Engineer: The target is the bacterial UPF0102 protein HRbin19_00986: MSKFSKRSRSVKKYNSGKTKGKIAEDIACQYLESKGYKIIKRNFRTRYGEIDIIVLSPSNVLCFVEVKSAEKNLSLPEESINQRKISKILKNAEIFISQNKEFSQLEMRFDVITIKDGKISHIENAFSESDL

The starting nanobody is: QVQLVESGGGLVQAGGSLRLSCAASRSVLSNYLIGWYRQAPGKQRELVADINRNGNTNYADSVKGRFTIARDNAKNTAYLQMNSLKPEDTAVYYCNALTDGEETELLWGQGTQVTVSS

Computed backbone of the complex, before any changes:
Amino acid sequence: MSKFSKRSRSVKKYNSGKTKGKIAEDIACQYLESKGYKIIKRNFRTRYGEIDIIVLSPSNVLCFVEVKSAEKNLSLPEESINQRKISKILKNAEIFISQNKEFSQLEMRFDVITIKDGKISHIENAFSESDL
Amino acid sequence: QVQLVESGGGLVQAGGSLRLSCAASRSVLSNYLIGWYRQAPGKQRELVADINRNGNTNYADSVKGRFTIARDNAKNTAYLQMNSLKPEDTAVYYCNALTDGEETELLWGQGTQVTVSS
Repeated sequence: MSKFSKRSRSVKKYNSGKTKGKIAEDIACQYLESKGYKIIKRNFRTRYGEIDIIVLSPSNVLCFVEVKSAEKNLSLPEESINQRKISKILKNAEIFISQNKEFSQLEMRFDVITIKDGKISHIENAFSESDL
Repeated sequence: QVQLVESGGGLVQAGGSLRLSCAASRSVLSNYLIGWYRQAPGKQRELVADINRNGNTNYADSVKGRFTIARDNAKNTAYLQMNSLKPEDTAVYYCNALTDGEETELLWGQGTQVTVSS
């Protein structure tokens, strides 16, 4: 009667989102470039967290993009972004701007890209400071 | 239904060359970003190279200088020229493309095996 096995729990499967996150981020970058975006930075990290992709839109809007790969019968990924996650993303965006003053005059936008069952959805303005 | 088919894989000795092809069943490659990925046994699939509609390319560090991605829009085909192959390049190679339509779809080929013997 083995109710638990560290191997059968497959920490790799539960945390394989990092590897799937890497390929999902590559695919999201392919998508964004195909739509005329310019990739500025990937995996921008501070002690407060990480922003997956930072891009300029064709209209010169600075976009901070969160990538979600929904493999199971889950609802849209924006439902899984809580206020704590939003707060961390906003704080990291402020740090990015402080380190890259050339972008300080640009309009900012916070987007989500989801990849589910081979379909890519780009949700512009998925959240903002008002969602806190 | 649009499909991507990879070909050109096989067994090759280290130092050798192979040219992979990714053919689309319809004219969907002309304006898209096309990528090559690979997956070795027990590893996660990884990006190898991509090429956008303007011909700009990007390569993984492990293949820079050895692999070249190209596209031939008239034939709806993308190519990956692989030179100076190493045993570490052994993997199933997949192409992908994004469709142009009402919603963007990610297409994957079925893969072609590349085996590099030492």

Analyst: All structures and binding effects here are computed predictions, not measurements.

Engineer: With residues numbered sequentially along each chain, the first round is Asp50→Glu in the binder's CDR2. What does it do?

Analyst: Asp50 sits near a like charge, target Glu33. The mutation is predicted to weaken binding, so the starting design remains the parent sequence. The variant has no reliable placement on the target, but a longer acid might bring the negative charges closer together.

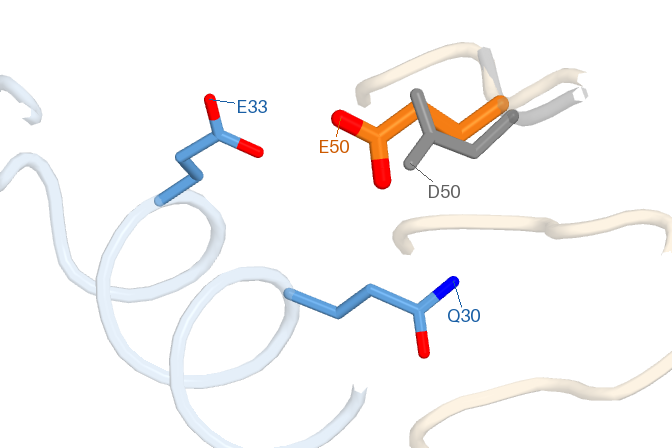
Binder Asp50→Glu near target Gln30 and Glu33, with the old side chain gray, the new one orange and target residues blue. Throughout, dashed lines are the polar contacts of just the one model drawn; the text goes by what most predictions agree on, which may be fewer bonds.

Engineer: What about Asn52→Thr/Asn56→Arg, also in CDR2?

Analyst: Neither asparagine touches the target consistently. The pair is expected to enhance affinity greatly and joins the parent sequence. Thr52 rests against target Glu33, while Arg56 finds no lasting partner. Binder Leu33 gains contact with target Ser34, and Leu47 a backbone hydrogen bond to target Asp26, although framework Tyr37 and Trp108 leave target Ile23. Threonine packing or added positive charge may help, but their effects cannot be separated.

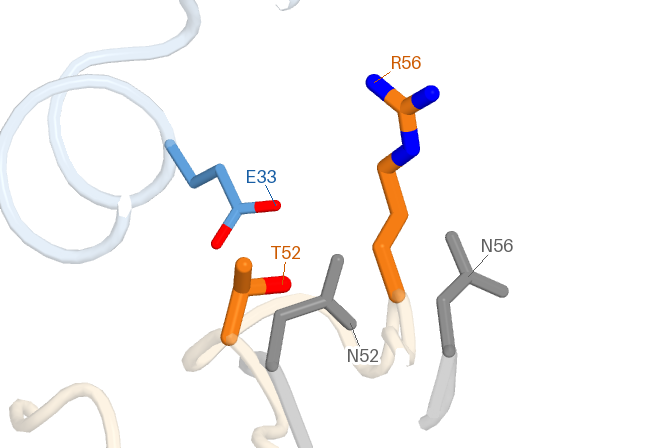
Binder Asn52→Thr/Asn56→Arg, shown with target Glu33.

Engineer: How does Leu33→Ser in CDR1 fare?

Analyst: Leu33 lies against Gln30 and Ser34 on the target's helix. Serine is predicted to strengthen binding and is carried forward. It only grazes those residues. Binder Tyr37 trades packing on target Gln30 for Ile27, binder Trp108 also reaches Ile27, and binder Asp50 meets Gln30. A small polar side chain probably lets the helix settle better against the nanobody.

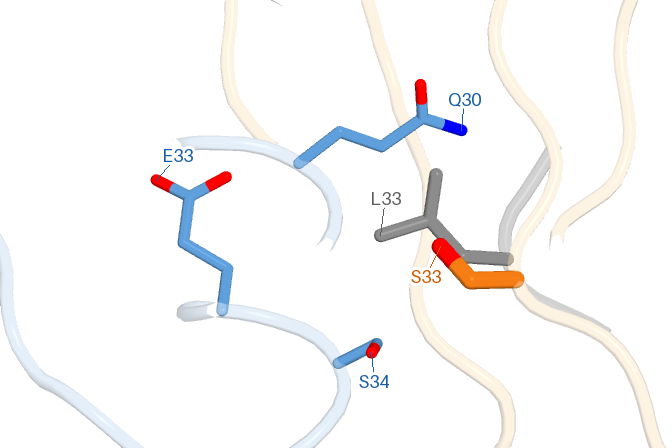
Binder Leu33→Ser beside target Gln30, Glu33 and Ser34.

Engineer: Next is Gly35→Lys/Leu98→Trp, in CDR1 and CDR3.

Analyst: Gly35 brushes target Gln30, and Leu98 sits against target Gln30 and Tyr31. This round is expected to reduce affinity sharply and is dropped. No dependable complex emerges. Both mutations add bulk around Gln30, so crowding is plausible, though either could be responsible.

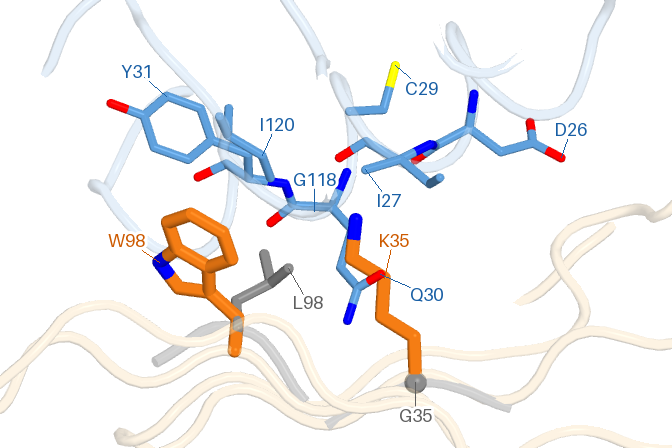
Binder Gly35→Lys/Leu98→Trp laid onto the parent's pose, with target residues including Ile27, Gln30 and Tyr31.

Engineer: And Glu105→Trp in CDR3?

Analyst: Glu105 forms a salt bridge with target Lys119. Predicted binding is about the same, so the parent sequence stays. Tryptophan lies against target Gly118 and Lys119, while binder Asp100 and Glu103 form salt bridges to target Lys35 and Lys119, respectively. These gains may offset the lost charge pair.

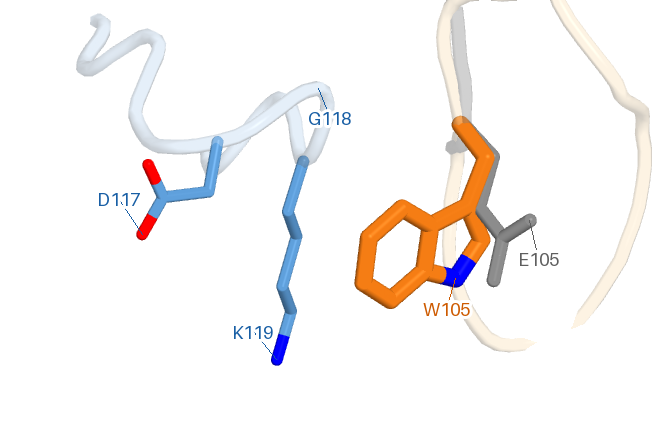
Binder Glu105→Trp beside target Asp117, Gly118 and Lys119.

Engineer: What happens with Ser33→Asn in CDR1?

Analyst: Ser33 makes only glancing contact with target Gln30 and Ser34. Asparagine is predicted to weaken binding, and serine stays. Asn33 presses on target Ser34, as leucine did, and the binder's Asp100 and Glu103 salt bridges reappear. Both larger residues fare worse than serine, which suggests that small size matters here.

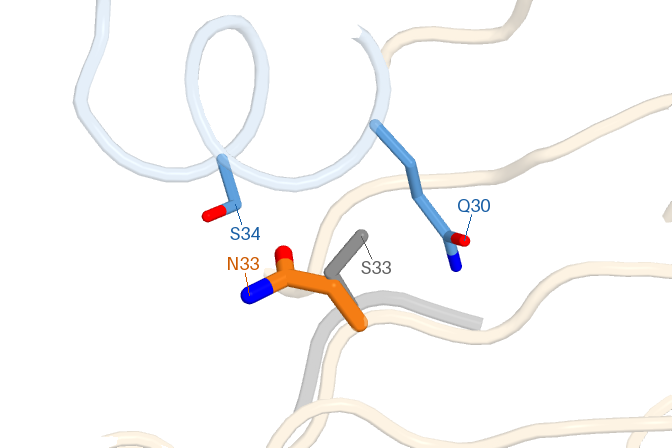
Binder Ser33→Asn with target Gln30 and Ser34.

Engineer: What does Asp50→Arg/Glu103→Trp do, across CDR2 and CDR3?

Analyst: Asp50 touches target Gln30 near Glu33, and Glu103 leans on target Lys119. The pair is expected to reduce affinity substantially and is not kept. Arg50 contacts target Cys29 and Gln30 and forms a salt bridge with Glu33, but also approaches the target's positive Arg42. Trp103 merely skims target Ser121, binder Glu105 loses its salt bridge, and binder Tyr37 leaves target Ile27. New repulsion and a looser CDR3 could each outweigh the new charge pair.

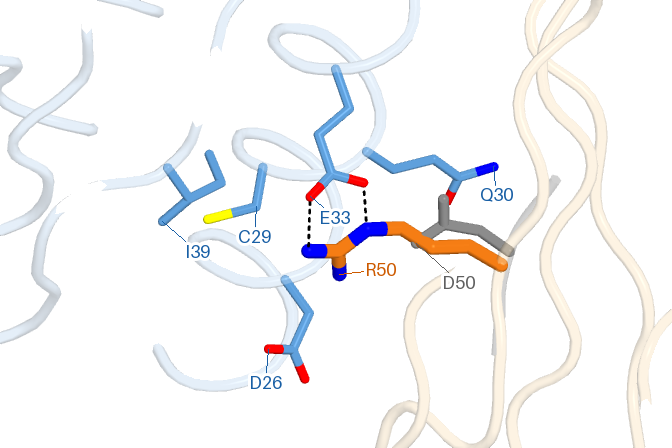
Binder Asp50→Arg among target Asp26, Cys29, Gln30, Glu33 and Ile39.

Engineer: How about Asn31→Phe in CDR1?

Analyst: Asn31 has no regular partner on the target. Expected affinity is essentially unchanged, and the parent sequence stands. Phe31 finds no partner either, which may explain the tolerance. Binder Tyr32 reaches target Lys35 and binder Ser33 hydrogen-bonds to target Gln30, without evident benefit.

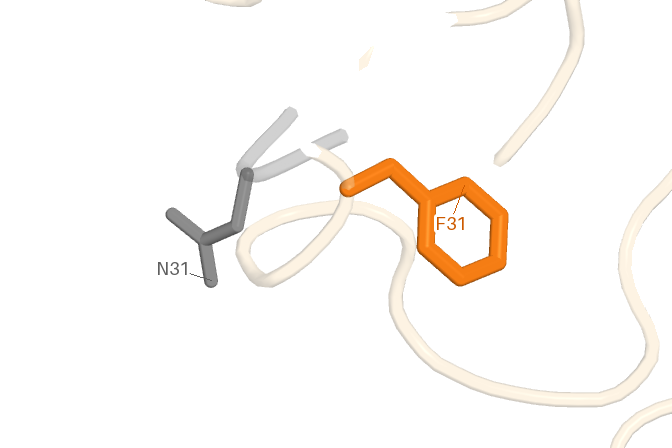
Binder Asn31→Phe, with no target residue close enough to draw.

Engineer: What comes of Gly35→Ala in the same loop?

Analyst: Gly35 is just within reach of target Gln30. Alanine is predicted to weaken binding, so glycine remains. The new methyl group meets Gln30, binder Trp108 loses target Ile27, and the salt bridge to target Lys119 passes from binder Glu105 to Glu103. Even this little bulk may nudge the helix out of place, consistent with the variant containing Lys35.

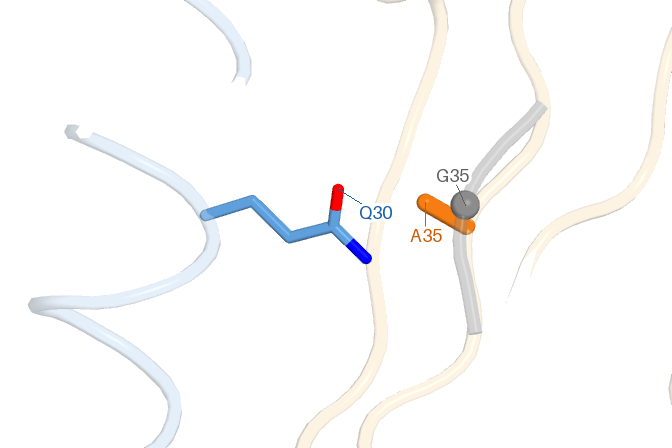
Binder Gly35→Ala next to target Gln30.

Engineer: This round combines Asp50→Leu/Asn58→Leu/Asn96→Phe/Leu106→Phe in CDR2 and CDR3.

Analyst: Asp50 contacts target Gln30, Asn58 contacts target Glu33, and Asn96 hydrogen-bonds to Gln30. Leu106 rests on target Ile27 and Gly118, pairing its backbone with the latter. The set is expected to reduce affinity greatly and is discarded. Its placement is too uncertain to assign contacts. Surrounding polar target residues with hydrophobic groups could leave them without hydrogen-bond partners, but no single mutation can be blamed.

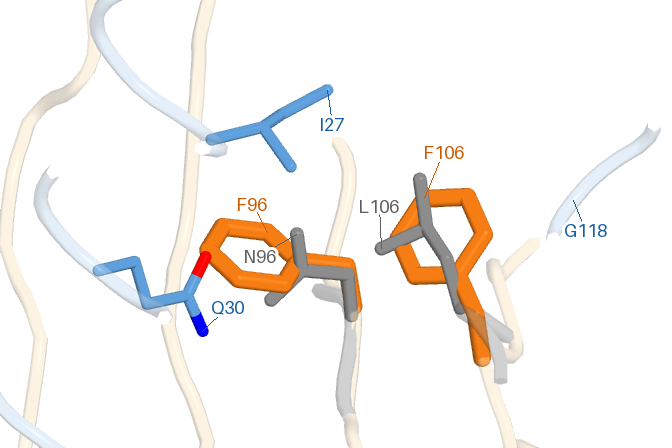
Binder Asn96→Phe/Leu106→Phe laid onto the parent's pose, with target Ile27, Gln30 and Gly118.

Engineer: And the binder pair Gly35→Ala/Leu106→Phe?

Analyst: Gly35 lightly touches target Gln30, while Leu106 contacts target Ile27 and Gly118. The pair is predicted to weaken binding markedly and is set aside. Ala35 only grazes Gln30. Phe106 keeps leucine's contacts and adds target Ile115 and Ile120, but binder Tyr37 loses Ile27, binder Asp50 loses Gln30, and the CDR3 salt bridges rearrange. The drop exceeds that of alanine alone, so the ring probably adds a cost in this combination, perhaps by displacing neighbouring contacts.

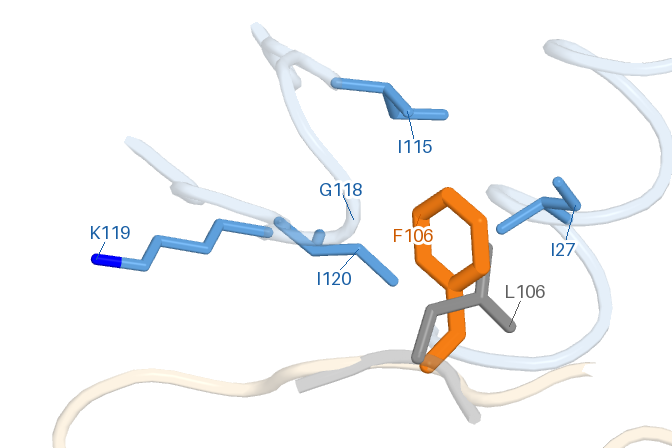
Binder Leu106→Phe among target Ile27, Ile115, Gly118, Lys119 and Ile120.

Engineer: What is the effect of Asn58→Ser in CDR2?

Analyst: Asn58 lies against target Glu33. Predicted binding holds roughly level, so asparagine stays. Serine hydrogen-bonds to Glu33 and binder Glu103 pairs with target Lys119, while framework Tyr37 and Trp108 lose target Asp26 and Ile27, respectively. The gains and losses may cancel.

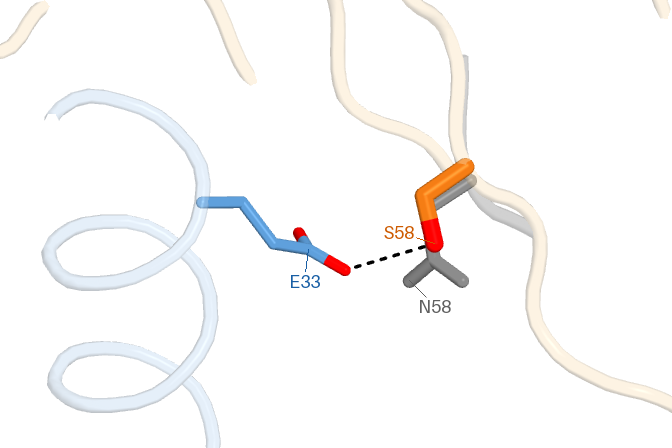
Binder Asn58→Ser beside target Glu33.

Engineer: How does Asn31→Phe/Tyr32→Ala/Ile34→Met/Glu105→Trp turn out, in CDR1 and CDR3?

Analyst: Asn31 and Tyr32 have no persistent target contact, Ile34 brushes target Gln30, and Glu105 pairs with target Lys119. The combination is expected to enhance affinity and becomes the parent sequence. Phe31 remains free, Ala32 skims target Ser34, Met34 skims Gln30, and Trp105 covers target Gly118 and Lys119. Binder Ser33 gains a hydrogen bond to Gln30, and binder Glu103 a salt bridge to Lys119. Those bonds also appear with Phe31 or Trp105 alone, each neutral, so the contacts do not clearly explain the gain.

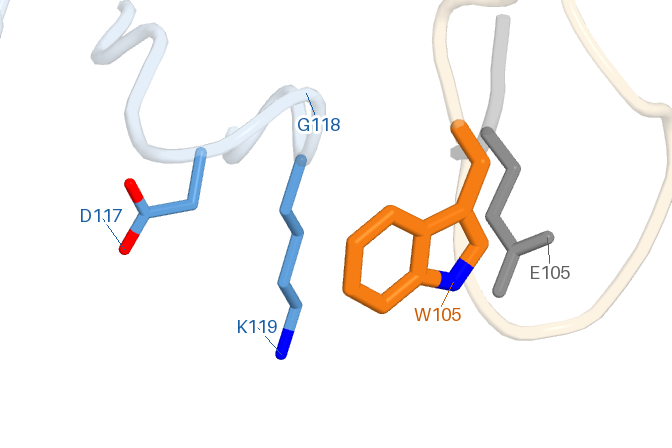
Binder Glu105→Trp with target Asp117, Gly118 and Lys119.

Engineer: What about Ala32→Leu/Asp50→Arg, in CDR1 and CDR2?

Analyst: Ala32 scarcely reaches target Ser34, and Asp50 sits on target Gln30 near Glu33. The pair is predicted to weaken binding and is not retained. Leu32 grazes target Ser34 and Lys35, and framework Gln44 meets target Thr19. Arg50 again contacts target Cys29 and Gln30 and pairs with Glu33. Every larger replacement for Asp50 belongs to a poorer variant, hinting that size matters more than charge, although only glutamate appears alone.

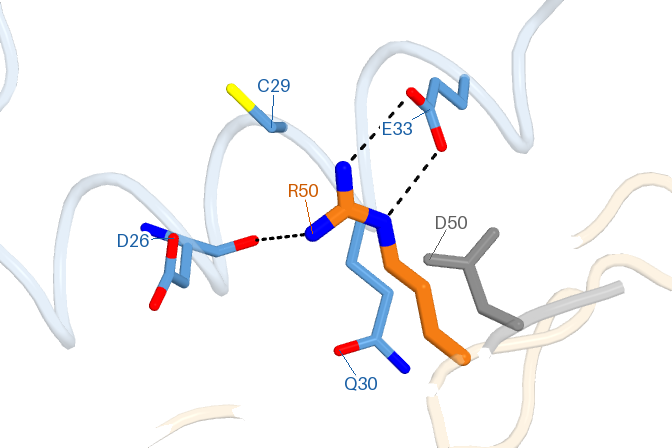
Binder Asp50→Arg near target Asp26, Cys29, Gln30 and Glu33.

Engineer: And Thr104→Leu in CDR3?

Analyst: Thr104 nestles against target Tyr31 and Ile120, with a backbone hydrogen bond to Ile120. Leucine is expected to reduce affinity, so threonine stays. Leu104 preserves those contacts and adds target Lys35, leaving the loss unexplained by contacts. Threonine's branching near the backbone may better support the extended shape that pairs with a target strand.

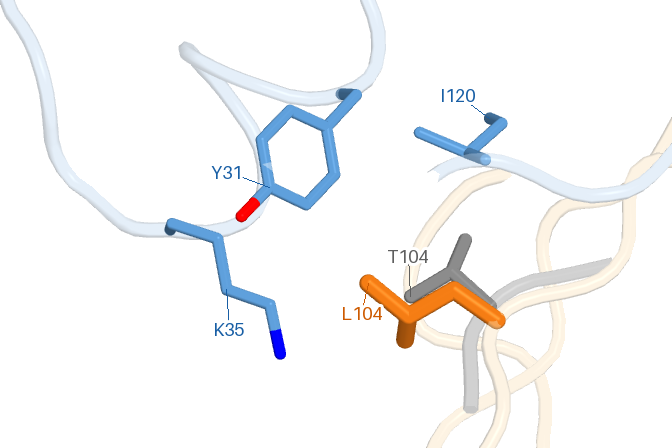
Binder Thr104→Leu with target Tyr31, Lys35 and Ile120.

Engineer: What follows from Ser33→Asn/Leu106→Phe in the binder?

Analyst: Ser33 hydrogen-bonds to target Gln30, and Leu106 lies on target Ile27 and Gly118. This round is predicted to weaken binding, leaving the parent sequence unchanged. Asn33 packs against Gln30 and bonds to its side chain and backbone, while Phe106 again adds target Ile115 and Ile120. However, binder Tyr37 shifts from Ile27 to Gln30, and binder Leu47 loses its backbone bond to target Asp26. Either enlarged residue may gain local contacts at the expense of the framework's fit.

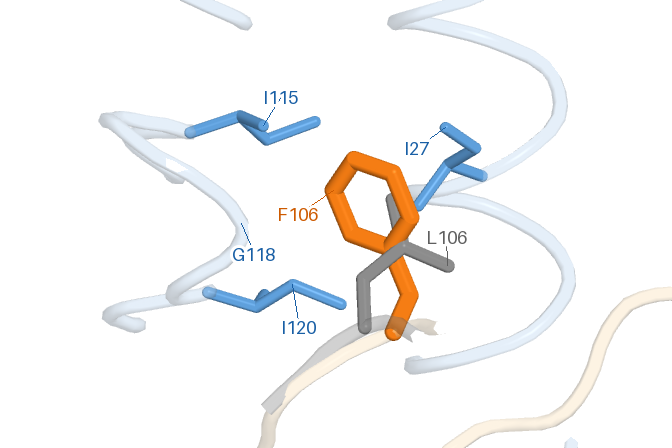
Binder Leu106→Phe beside target Ile27, Ile115, Gly118 and Ile120.

Engineer: Which design is best overall?

Analyst: It carries Asn31→Phe/Tyr32→Ala/Leu33→Ser/Ile34→Met/Asn52→Thr/Asn56→Arg/Glu105→Trp. Its interface is modelled with confidence, and it is predicted to bind far more strongly than the starting design.

Its sequence is: QVQLVESGGGLVQAGGSLRLSCAASRSVLSFASMGWYRQAPGKQRELVADITRNGRTNYADSVKGRFTIARDNAKNTAYLQMNSLKPEDTAVYYCNALTDGEETWLLWGQGTQVTVSS

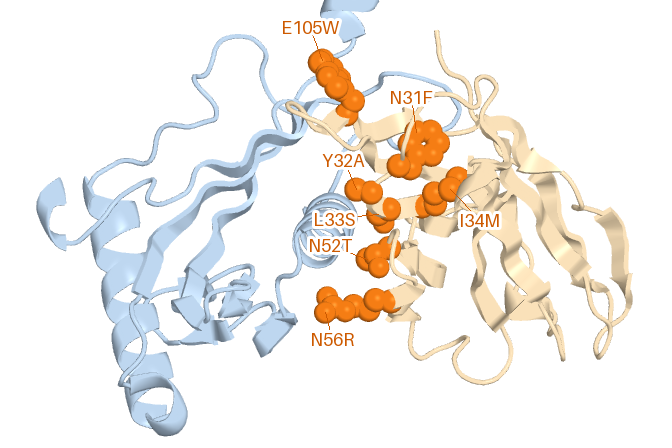
The whole final complex, with the target pale blue, the binder pale orange and side chains that differ from the start as orange spheres.

Engineer: What does this target want from a binder?

Analyst: The predictions favor compact residues around target Gln30: hydrogen bonds from binder Ser33 and Asn96, alongside one from Tyr37, with Gly35 leaving room and Asp50 staying short. They favor hydrophobic packing along the same helix, with framework Tyr37 and Trp108 on target Ile23 and Ile27, and binder Leu98 on target Tyr31. Framework Arg45 and Leu47 add contacts with target Ile23 and Asp26.

In CDR3, they favor Thr104 and Leu106 pairing their backbones with target Ile120 and Gly118, while acidic Glu103 and aromatic Trp105 meet target Lys119. They disfavor added bulk at binder positions 33, 35, 50 and 104, and probably 106. An extra contact or salt bridge is not enough by itself to improve predicted affinity, so the safer choice is a side chain that leaves the surrounding fit intact.